How can a small helical protein grip a surface of β-strands and loops where greasy and charged groups lie side by side? The target, a DUF2147 domain-containing protein from Sphingobacteriaceae, presents isoleucines, tyrosines and exposed glycine backbone among lysine and arginine side chains. A binder has to cover the first group while accommodating the second.

Target sequence: MKYLSILLLFTAISFSGFSQNKDAILGQWVNASGEAHIEIFKKSEKYFGKIVWLKDPKDDKGANKTDIKNPDPDLKSKPIMGLELLRDFVYDDGKWTDGKIYDPKSGKTYSCNITEKSNGQLNIRGYIGISLIGRSEVWKRVK

Starting binder: QEEEESEEEVEELAEEVLEEFLELAEEEDEDASKEILEAGKEYLAMLAEAEGNLEEAEEIKEAAEETLKDYKDLVKFFSGQ

Computed backbone of the complex, before any changes:
């Protein structure tokens, strides 16, 4: 009886590594406001995210929303649906770092880190340039 | 003599930067306020190192103001506004 309890403790410790899978963020997520679903995908060992659903896909004139605030004039006519708002994340020591998040409402791009919470939700932290200030929100997996 | 006048102008810029960061920090919760004030302290340290170089101080102040503007837009982005 005593040795069985010790074995179960060691077995439990052995399973702790499953939470560090670099591909854990793949799939579809709803942002905190519920306004978009983002599909996170991998290409060339980097992680990206594209909009695959919008709560309000039309602009004030009834046309499909386009990236009108983009600082590159050649990109302003591109649709918001399918936009890659997450770019170039690399997995490093339990985090997805060195990435960018783009806000189509302002046309601004922020540095971004992603961490997985213990409940499987994502913490998305956007921050400003060389400064340390930023803001975080939680994304939930689409069921 | 000229350097003394520039040092006073740099100190005035530093007070303006401090006020902007304090004002923003008052609008935020405790955790965000601490981060805002930490960023403000970093800009103030840069301004102190400018030592009367008004051109450098003005560049630092412009960077601080751009940081605050970008932060306000990030808050809107993440709050769904």
């Amino acid at each position: 009886m005593k040795y069985l309890s010790i074995l179960l403790l060691f077995t439990a410790i052995s399973f702790s590594g499953f939470s560090q899978n670099k591909d854990a963020i793949l799939g579809q997520w709803v942002n905190a406001s519920g306004e978009a679903h983002i599909e996170i995908f991998k290409k060339s060992e980097k992680y990206f995210g594209k909009i695959v659903w919008l709560k309000d896909p039309k602009d004030d004139k009834g046309a499909n929303k386009t990236d009108i605030k983009n600082p590159d004039p050649d990109l302003k006519s591109k649709p918001i649906m399918g936009l890659e708002l997450l770019r170039d994340f690399v997995y490093d020591d339990g985090k997805w770092t060195d990435g960018k998040i783009y806000d189509p409402k302002s046309g601004k791009t922020y540095s971004c880190n992603i961490t997985e919470k213990s409940n499987g939700q994502l913490n998305i932290r956007g921050y400003i340039g060389i400064s340390l200030i930023g803001r975080s929100e939680v994304w939930k997996r689409v069921k | 003599q000229e350097e003394e006048e520039s040092e006073e102008e740099v100190e005035e810029l530093a007070e303006e930067v401090l006020e902007e960061f304090l004002e923003l920090a008052e609008e935020e919760d405790e955790d965000a306020s601490k981060e805002i004030l930490e960023a403000g302290k970093e800009y103030l340290a840069m301004l102190a190192e400018a030592e009367g170089n008004l051109e450098e101080a003005e560049e630092i102040k412009e960077a601080a103001e751009e940081t605050l503007k970008d932060y306000k837009d990030l808050v809107k982005f993440f709050s769904g506004q």

All structures and outcomes here come from a structural model, so they are plausible predictions that no experiment has checked. Each candidate is built on the best design so far, the incumbent, and compared with it. Residues numbered above 100 are the target's; the others are the binder's unless stated.

What does Glu35→Val + Leu74→Arg + Phe77→Tyr do? Glu35, in helix 2, pairs with Arg125. In helix 3, Leu74 lies across Tyr110, Gly126, Ile128, Gly134 and Arg135, while Phe77 covers Ile101, Tyr102, Asp103 and Tyr110. The candidate is predicted to impair binding severely, and no reliable pose emerges. Losing a salt bridge and burying a charge could both contribute.

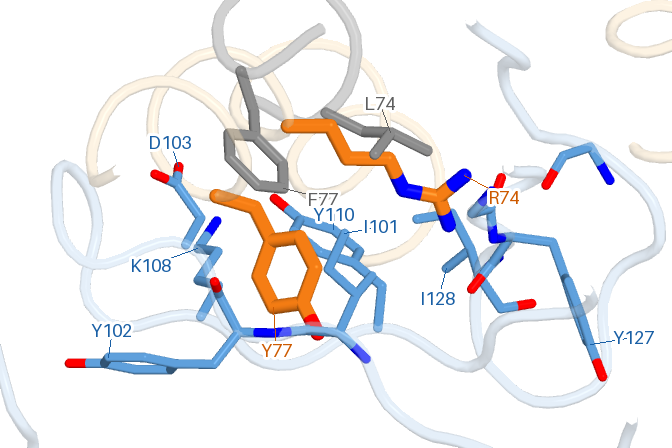
Leu74→Arg and Phe77→Tyr, overlaid on the earlier pose near Ile101 and Tyr110, with old side chains gray, new ones orange and target residues blue. Throughout, dashed lines are the polar contacts of just the one model drawn; the text follows the consensus of the predictions, so the two can differ.

How about Val75→Ile + Phe77→His, where helix 3's Val75 leans on Arg135 and Phe77 covers the Ile101 patch? This is expected to hurt badly. The model cannot place the binder with confidence; histidine may be too polar here, though either swap could be responsible.

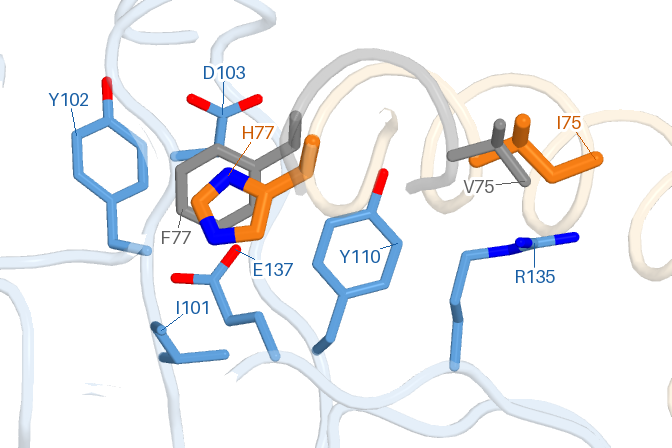
Phe77→His and Val75→Ile beside Ile101, Tyr110 and Arg135.

What follows from Phe21→Tyr + Glu42→Lys + Thr67→Asp? Phe21 in helix 1 and Glu42 in helix 2 have no steady contacts, while Thr67 in helix 3 rests on Ile133. Predicted binding improves, and all three swaps enter the incumbent. Asp67 hydrogen-bonds to Ser131, Glu35 reaches the Gly134 backbone, and Tyr21 and Lys42 graze Ile133 and Leu132 respectively. The new polar bonds plausibly help, but credit cannot be divided.

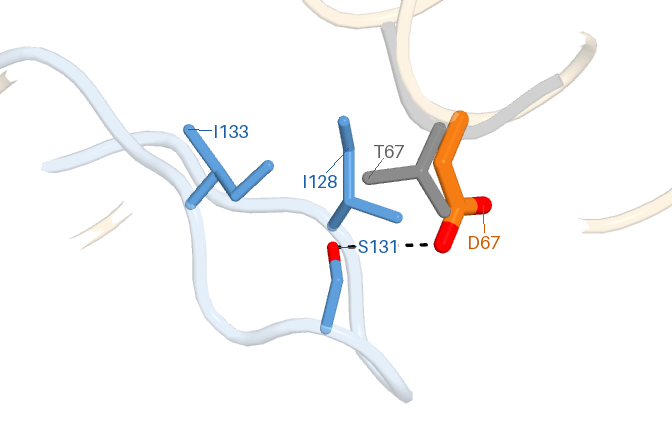
Thr67→Asp near Ile128, Ser131 and Ile133.

Consider Tyr71→Leu + Phe77→Trp: what happens when helix 3 trades the ring lying on Ile133 and Gly134 and enlarges the one on Ile101? The pair is expected to hurt greatly, leaving no dependable pose. Leucine may cover the flat glycine poorly, or tryptophan may crowd its patch.

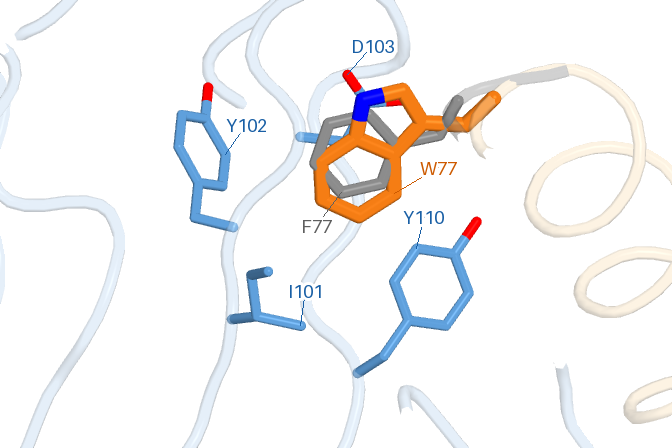
Phe77→Trp against Ile101, Tyr102, Asp103 and Tyr110.

Where does Ala39→Thr + Lys42→Glu + Phe78→Tyr lead? Helix 2's Ala39 sits on Ile133, and Lys42 skims Leu132. Phe78, just beyond helix 3, contacts Gly126, Arg135, Ser136 and Glu137. A steep decline in binding is predicted. Tyr78 hydrogen-bonds to the Ile124 and Gly126 backbone and Glu42 meets Ile130, but Thr39 only brushes Ile133, and Asp70 loses its Tyr110 hydrogen bond. Accommodating the new groups may shift the binder.

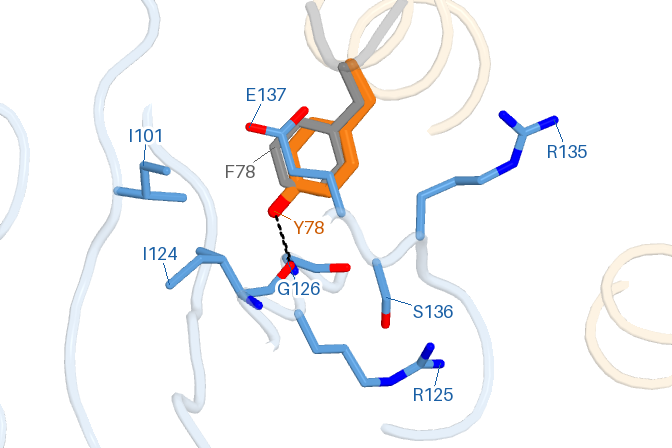
Phe78→Tyr among Ile124, Gly126, Arg135 and Glu137.

And Phe78→Asp + Gly80→Tyr? These replace the ring on Gly126 and a tail glycine that grazes the target's Ser33, Glu35 and Lys105. The combination is expected to hurt severely, with no credible pose. Aspartate probably sacrifices nonpolar cover while bringing negative charge near Glu137.

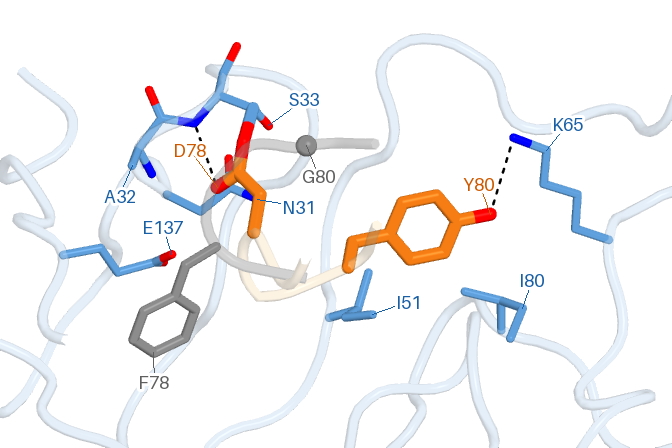
Phe78→Asp and Gly80→Tyr near the target's Ser33, Ile51 and Glu137.

What does Phe77→Tyr do alone, adding a hydroxyl to the ring on Ile101, Tyr102 and Asp103? It is predicted to impair binding. Tyrosine keeps those contacts and hydrogen-bonds to the Tyr102 backbone, so the contacts do not explain the loss. Perhaps the bond fails to repay the cost of stripping water from the hydroxyl.

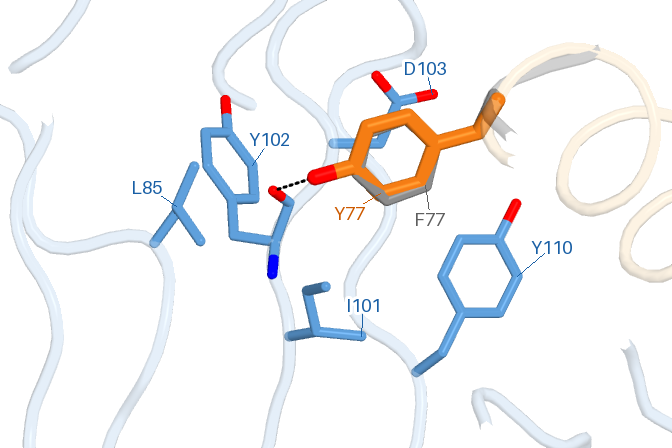
Phe77→Tyr beside Ile101, Tyr102 and Asp103.

How does Ala39→Met + Asp73→Asn + Phe78→Ile fare? Ala39 touches Ile133, helix 3's Asp73 pairs with Lys108 beside Ser106, and Phe78 covers Gly126. Binding is predicted to suffer heavily, and the pose becomes uncertain. Added bulk, a lost charge and a missing flat ring are all possible causes.

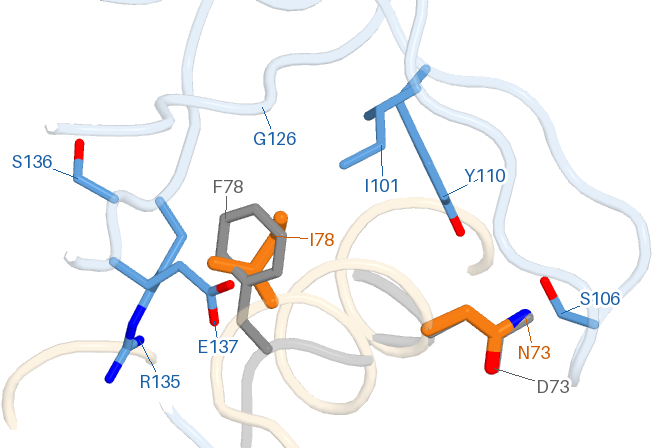
Phe78→Ile and Asp73→Asn near Ser106, Gly126 and Arg135.

What comes of Glu28→Gln, which neutralizes a loop residue paired with Arg135? It is expected neither to help nor to hurt appreciably, so the incumbent stays. Glutamine hydrogen-bonds to the same arginine, suggesting that this particular charge is dispensable.

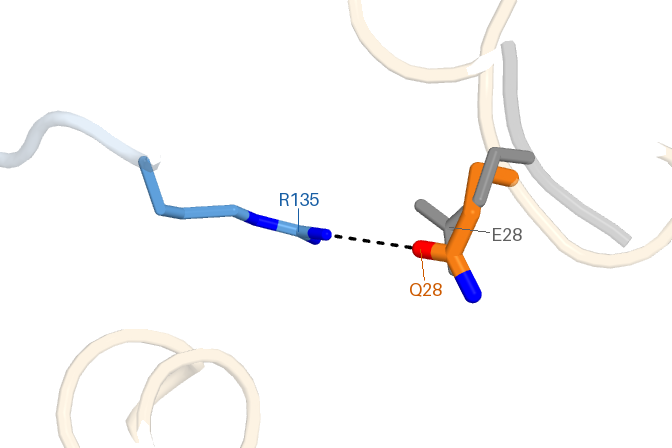
Glu28→Gln next to Arg135.

What about Asp70→Lys + Phe78→Glu + Gly80→Gln? Helix 3's Asp70 pairs with Lys108 and contacts Tyr110 and Ile128, Phe78 lies on Gly126, and Gly80 hardly meets the target. The candidate is expected to hurt badly and finds no trustworthy pose. Repulsion is a likely reason, with lysine facing Lys108 and glutamate near Glu137.

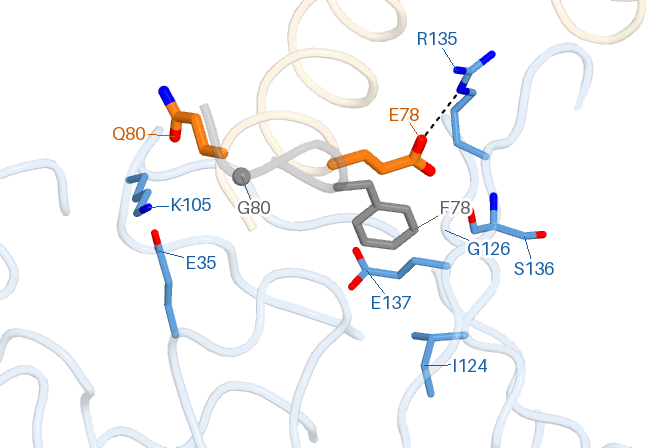
Phe78→Glu and Gly80→Gln near Lys105, Gly126 and Glu137.

Taken alone, how does Phe77→His affect the grip on Ile101, Tyr102 and Asp103? It is predicted to impair binding drastically, and the model settles on no convincing arrangement. This swap is enough by itself, probably because a smaller, polar ring covers the patch poorly.

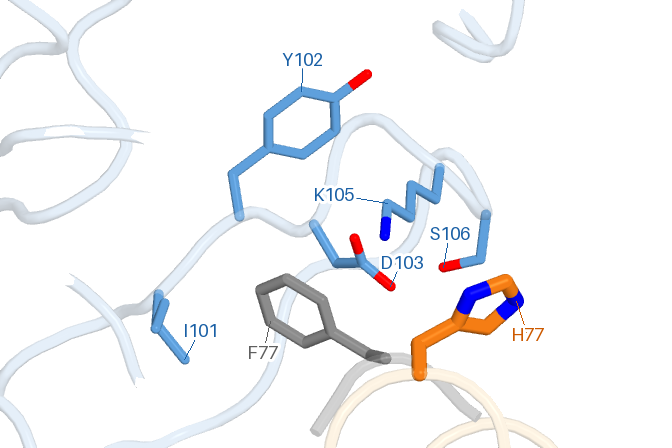
Phe77→His near Ile101, Tyr102 and Asp103.

What results from Asp67→Tyr + Leu74→Val, given that Asp67 bonds to Ser131 and Leu74 spans Tyr110, Gly126, Gly134 and Arg135? Expected binding falls sharply, without a reliable pose. Tyrosine removes the carboxylate, while valine is shorter than leucine and less suited to a helix; either could matter.

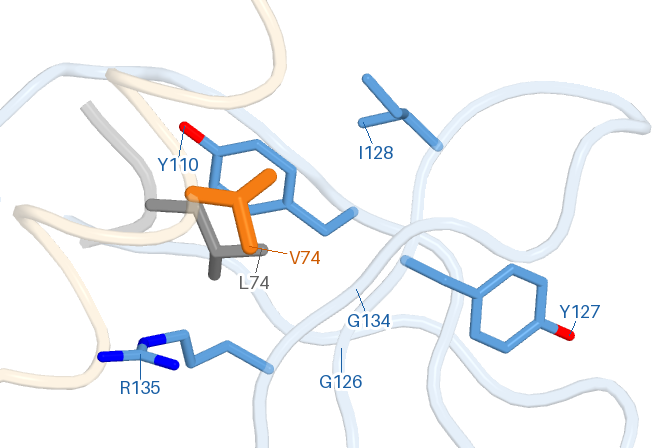
Leu74→Val over Tyr110, Gly126, Gly134 and Arg135.

Now Val75→Glu: what does an acid do where valine rests against Arg135? It is expected to hurt. Glu75 forms a salt bridge with that arginine, and Tyr71 now touches it too, so the contacts offer no explanation. Desolvating the charge may cost more than the pairing returns.

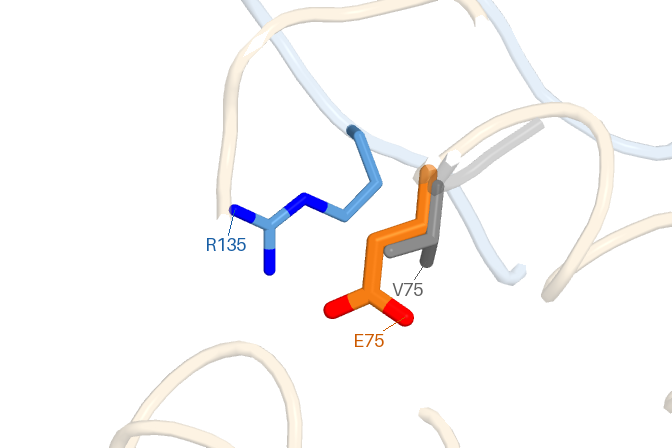
Val75→Glu beside Arg135.

How does Tyr43→Val play out, shrinking a helix 2 residue that only brushes Ile130? It is predicted to improve binding and joins the incumbent. Val43 and Ala39 meet Ser131, while Met46 and Ala63 close on Ile130, although Glu35 and Asp70 lose hydrogen bonds. Removing the ring seems to let this target loop nestle between the helices.

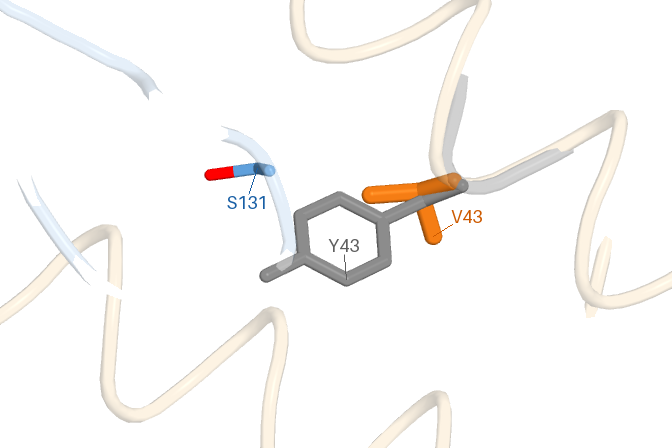
Tyr43→Val near Ser131, with the old binder overlaid on the new pose.

What does Glu66→Gln + Asp67→Glu bring to helix 3? Glu66 has no steady partner; Asp67 now touches Ile128 and Gly129 and hydrogen-bonds to Ile130 and Ser131. The pair is expected to help, and both swaps are kept. Glu67 preserves those bonds and reaches Ile133, Glu35 regains Gly134, and Asp29 replaces Glu28 as Arg135's partner. Gln66 still makes no steady contact, so the longer acid is the likelier contributor, though it is not tested alone.

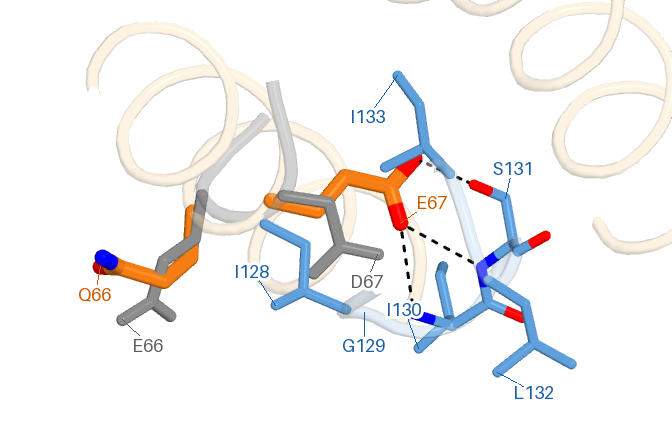
Asp67→Glu and Glu66→Gln beside Gly129, Ile130, Ser131 and Ile133.

What happens with Lys42→Pro + Leu74→Lys? Lys42 now bonds to the Ser131 backbone, and Leu74 sits on Tyr110, Gly134 and Arg135. The model predicts severely impaired binding and cannot fix a pose. Proline may disrupt helix 2, and lysine puts positive charge near Arg135.

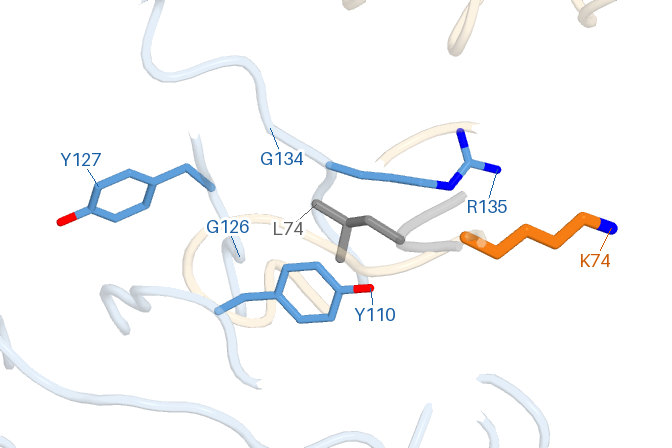
Leu74→Lys, overlaid on the earlier pose near Tyr110, Gly134 and Arg135.

How does Asp31→Leu + Glu67→Trp + Leu74→Phe compare? Helix 2's Asp31 grazes Arg135, Glu67 holds the Ser131 loop, and Leu74 lies against Tyr110. The candidate is expected to hurt greatly. Leu31 has no steady contact, and Phe74 touches more of the target, but Trp67 merely rests on Ile128. The loop hydrogen bonds at 67 vanish, as does Glu35's pairing with Arg125, and these losses probably outweigh the extra packing.

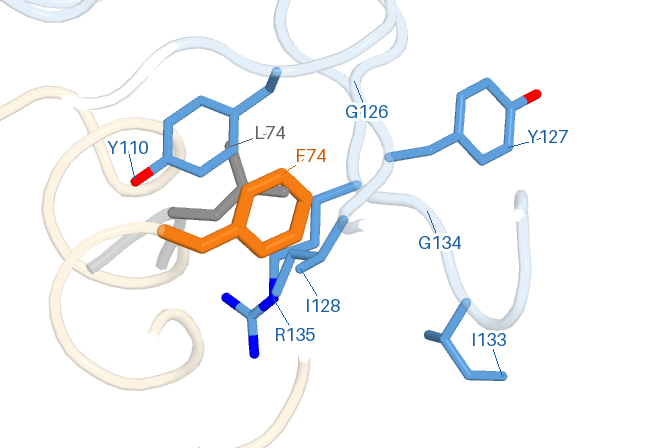
Leu74→Phe among Tyr110, Gly126, Tyr127 and Ile128.

And what of Ala32→Trp + Phe77→His + Phe78→Trp? Helix 2's Ala32 skims Arg135, Phe77 covers the Ile101 patch, and Phe78 now stretches from Ile101 and Ile124 to Glu137. The prediction is a large loss of binding. Trp32 meets Arg135 and Trp78 bonds to Glu137, but His77 retreats to Ser106, and the Asp29 and Asp70 salt bridges break. Histidine's earlier showing makes it a suspect, so the tryptophans cannot be judged separately.

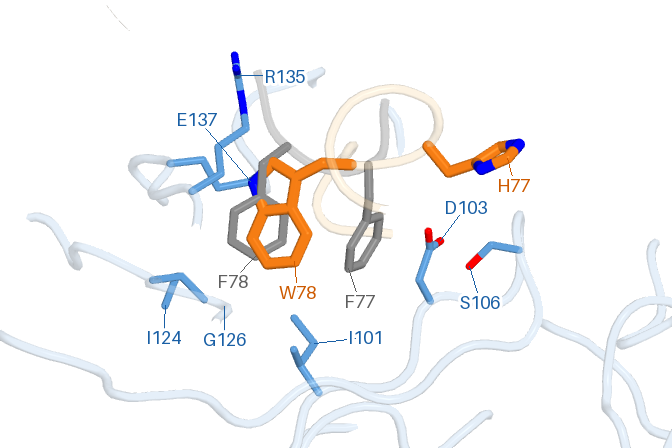
Phe78→Trp and Phe77→His near Ile101, Ser106, Arg135 and Glu137.

The best design overall carries Phe21→Tyr + Glu42→Lys + Tyr43→Val + Glu66→Gln + Thr67→Glu. It is predicted to bind far better than the start, with a confidently modelled interface.

Final binder: QEEEESEEEVEELAEEVLEEYLELAEEEDEDASKEILEAGKKVLAMLAEAEGNLEEAEEIKEAAEQELKDYKDLVKFFSGQ

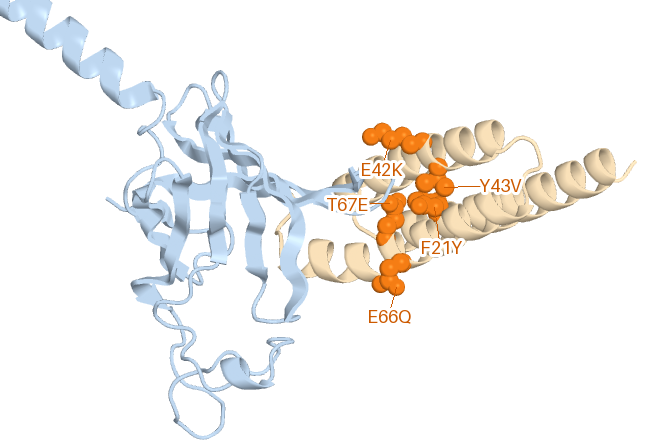
The final complex, with the target pale blue, the binder pale orange and side chains that differ from the start as orange spheres.

What, then, does this target want? The predictions favor a hydrophobic core from helix 3 and the residue just beyond it: Tyr71 on Ile133 and Gly134, Leu74 by Tyr110, Val75 against Arg135, and phenylalanines at 77 and 78 across the strands. The evidence is most direct at 77, where tyrosine and histidine each lose alone, and at 75, where glutamate does. Positions 71, 74 and 78 change only alongside other swaps.

Around that core, the predictions favor acids facing the target's bases: Asp29 with Arg135, Glu35 with Arg125, and Asp70 and Asp73 with Lys108. The loop bearing Ile130 and Ser131 appears to prefer a hydrogen-bonding acid at 67 and a compact residue at 43, with Met46 and Ala63 packing nearby. They argue against charge in the core, polar rings at 77 and bulky aromatics at 43 or 67. An added hydrogen bond or salt bridge does not by itself mean better predicted binding.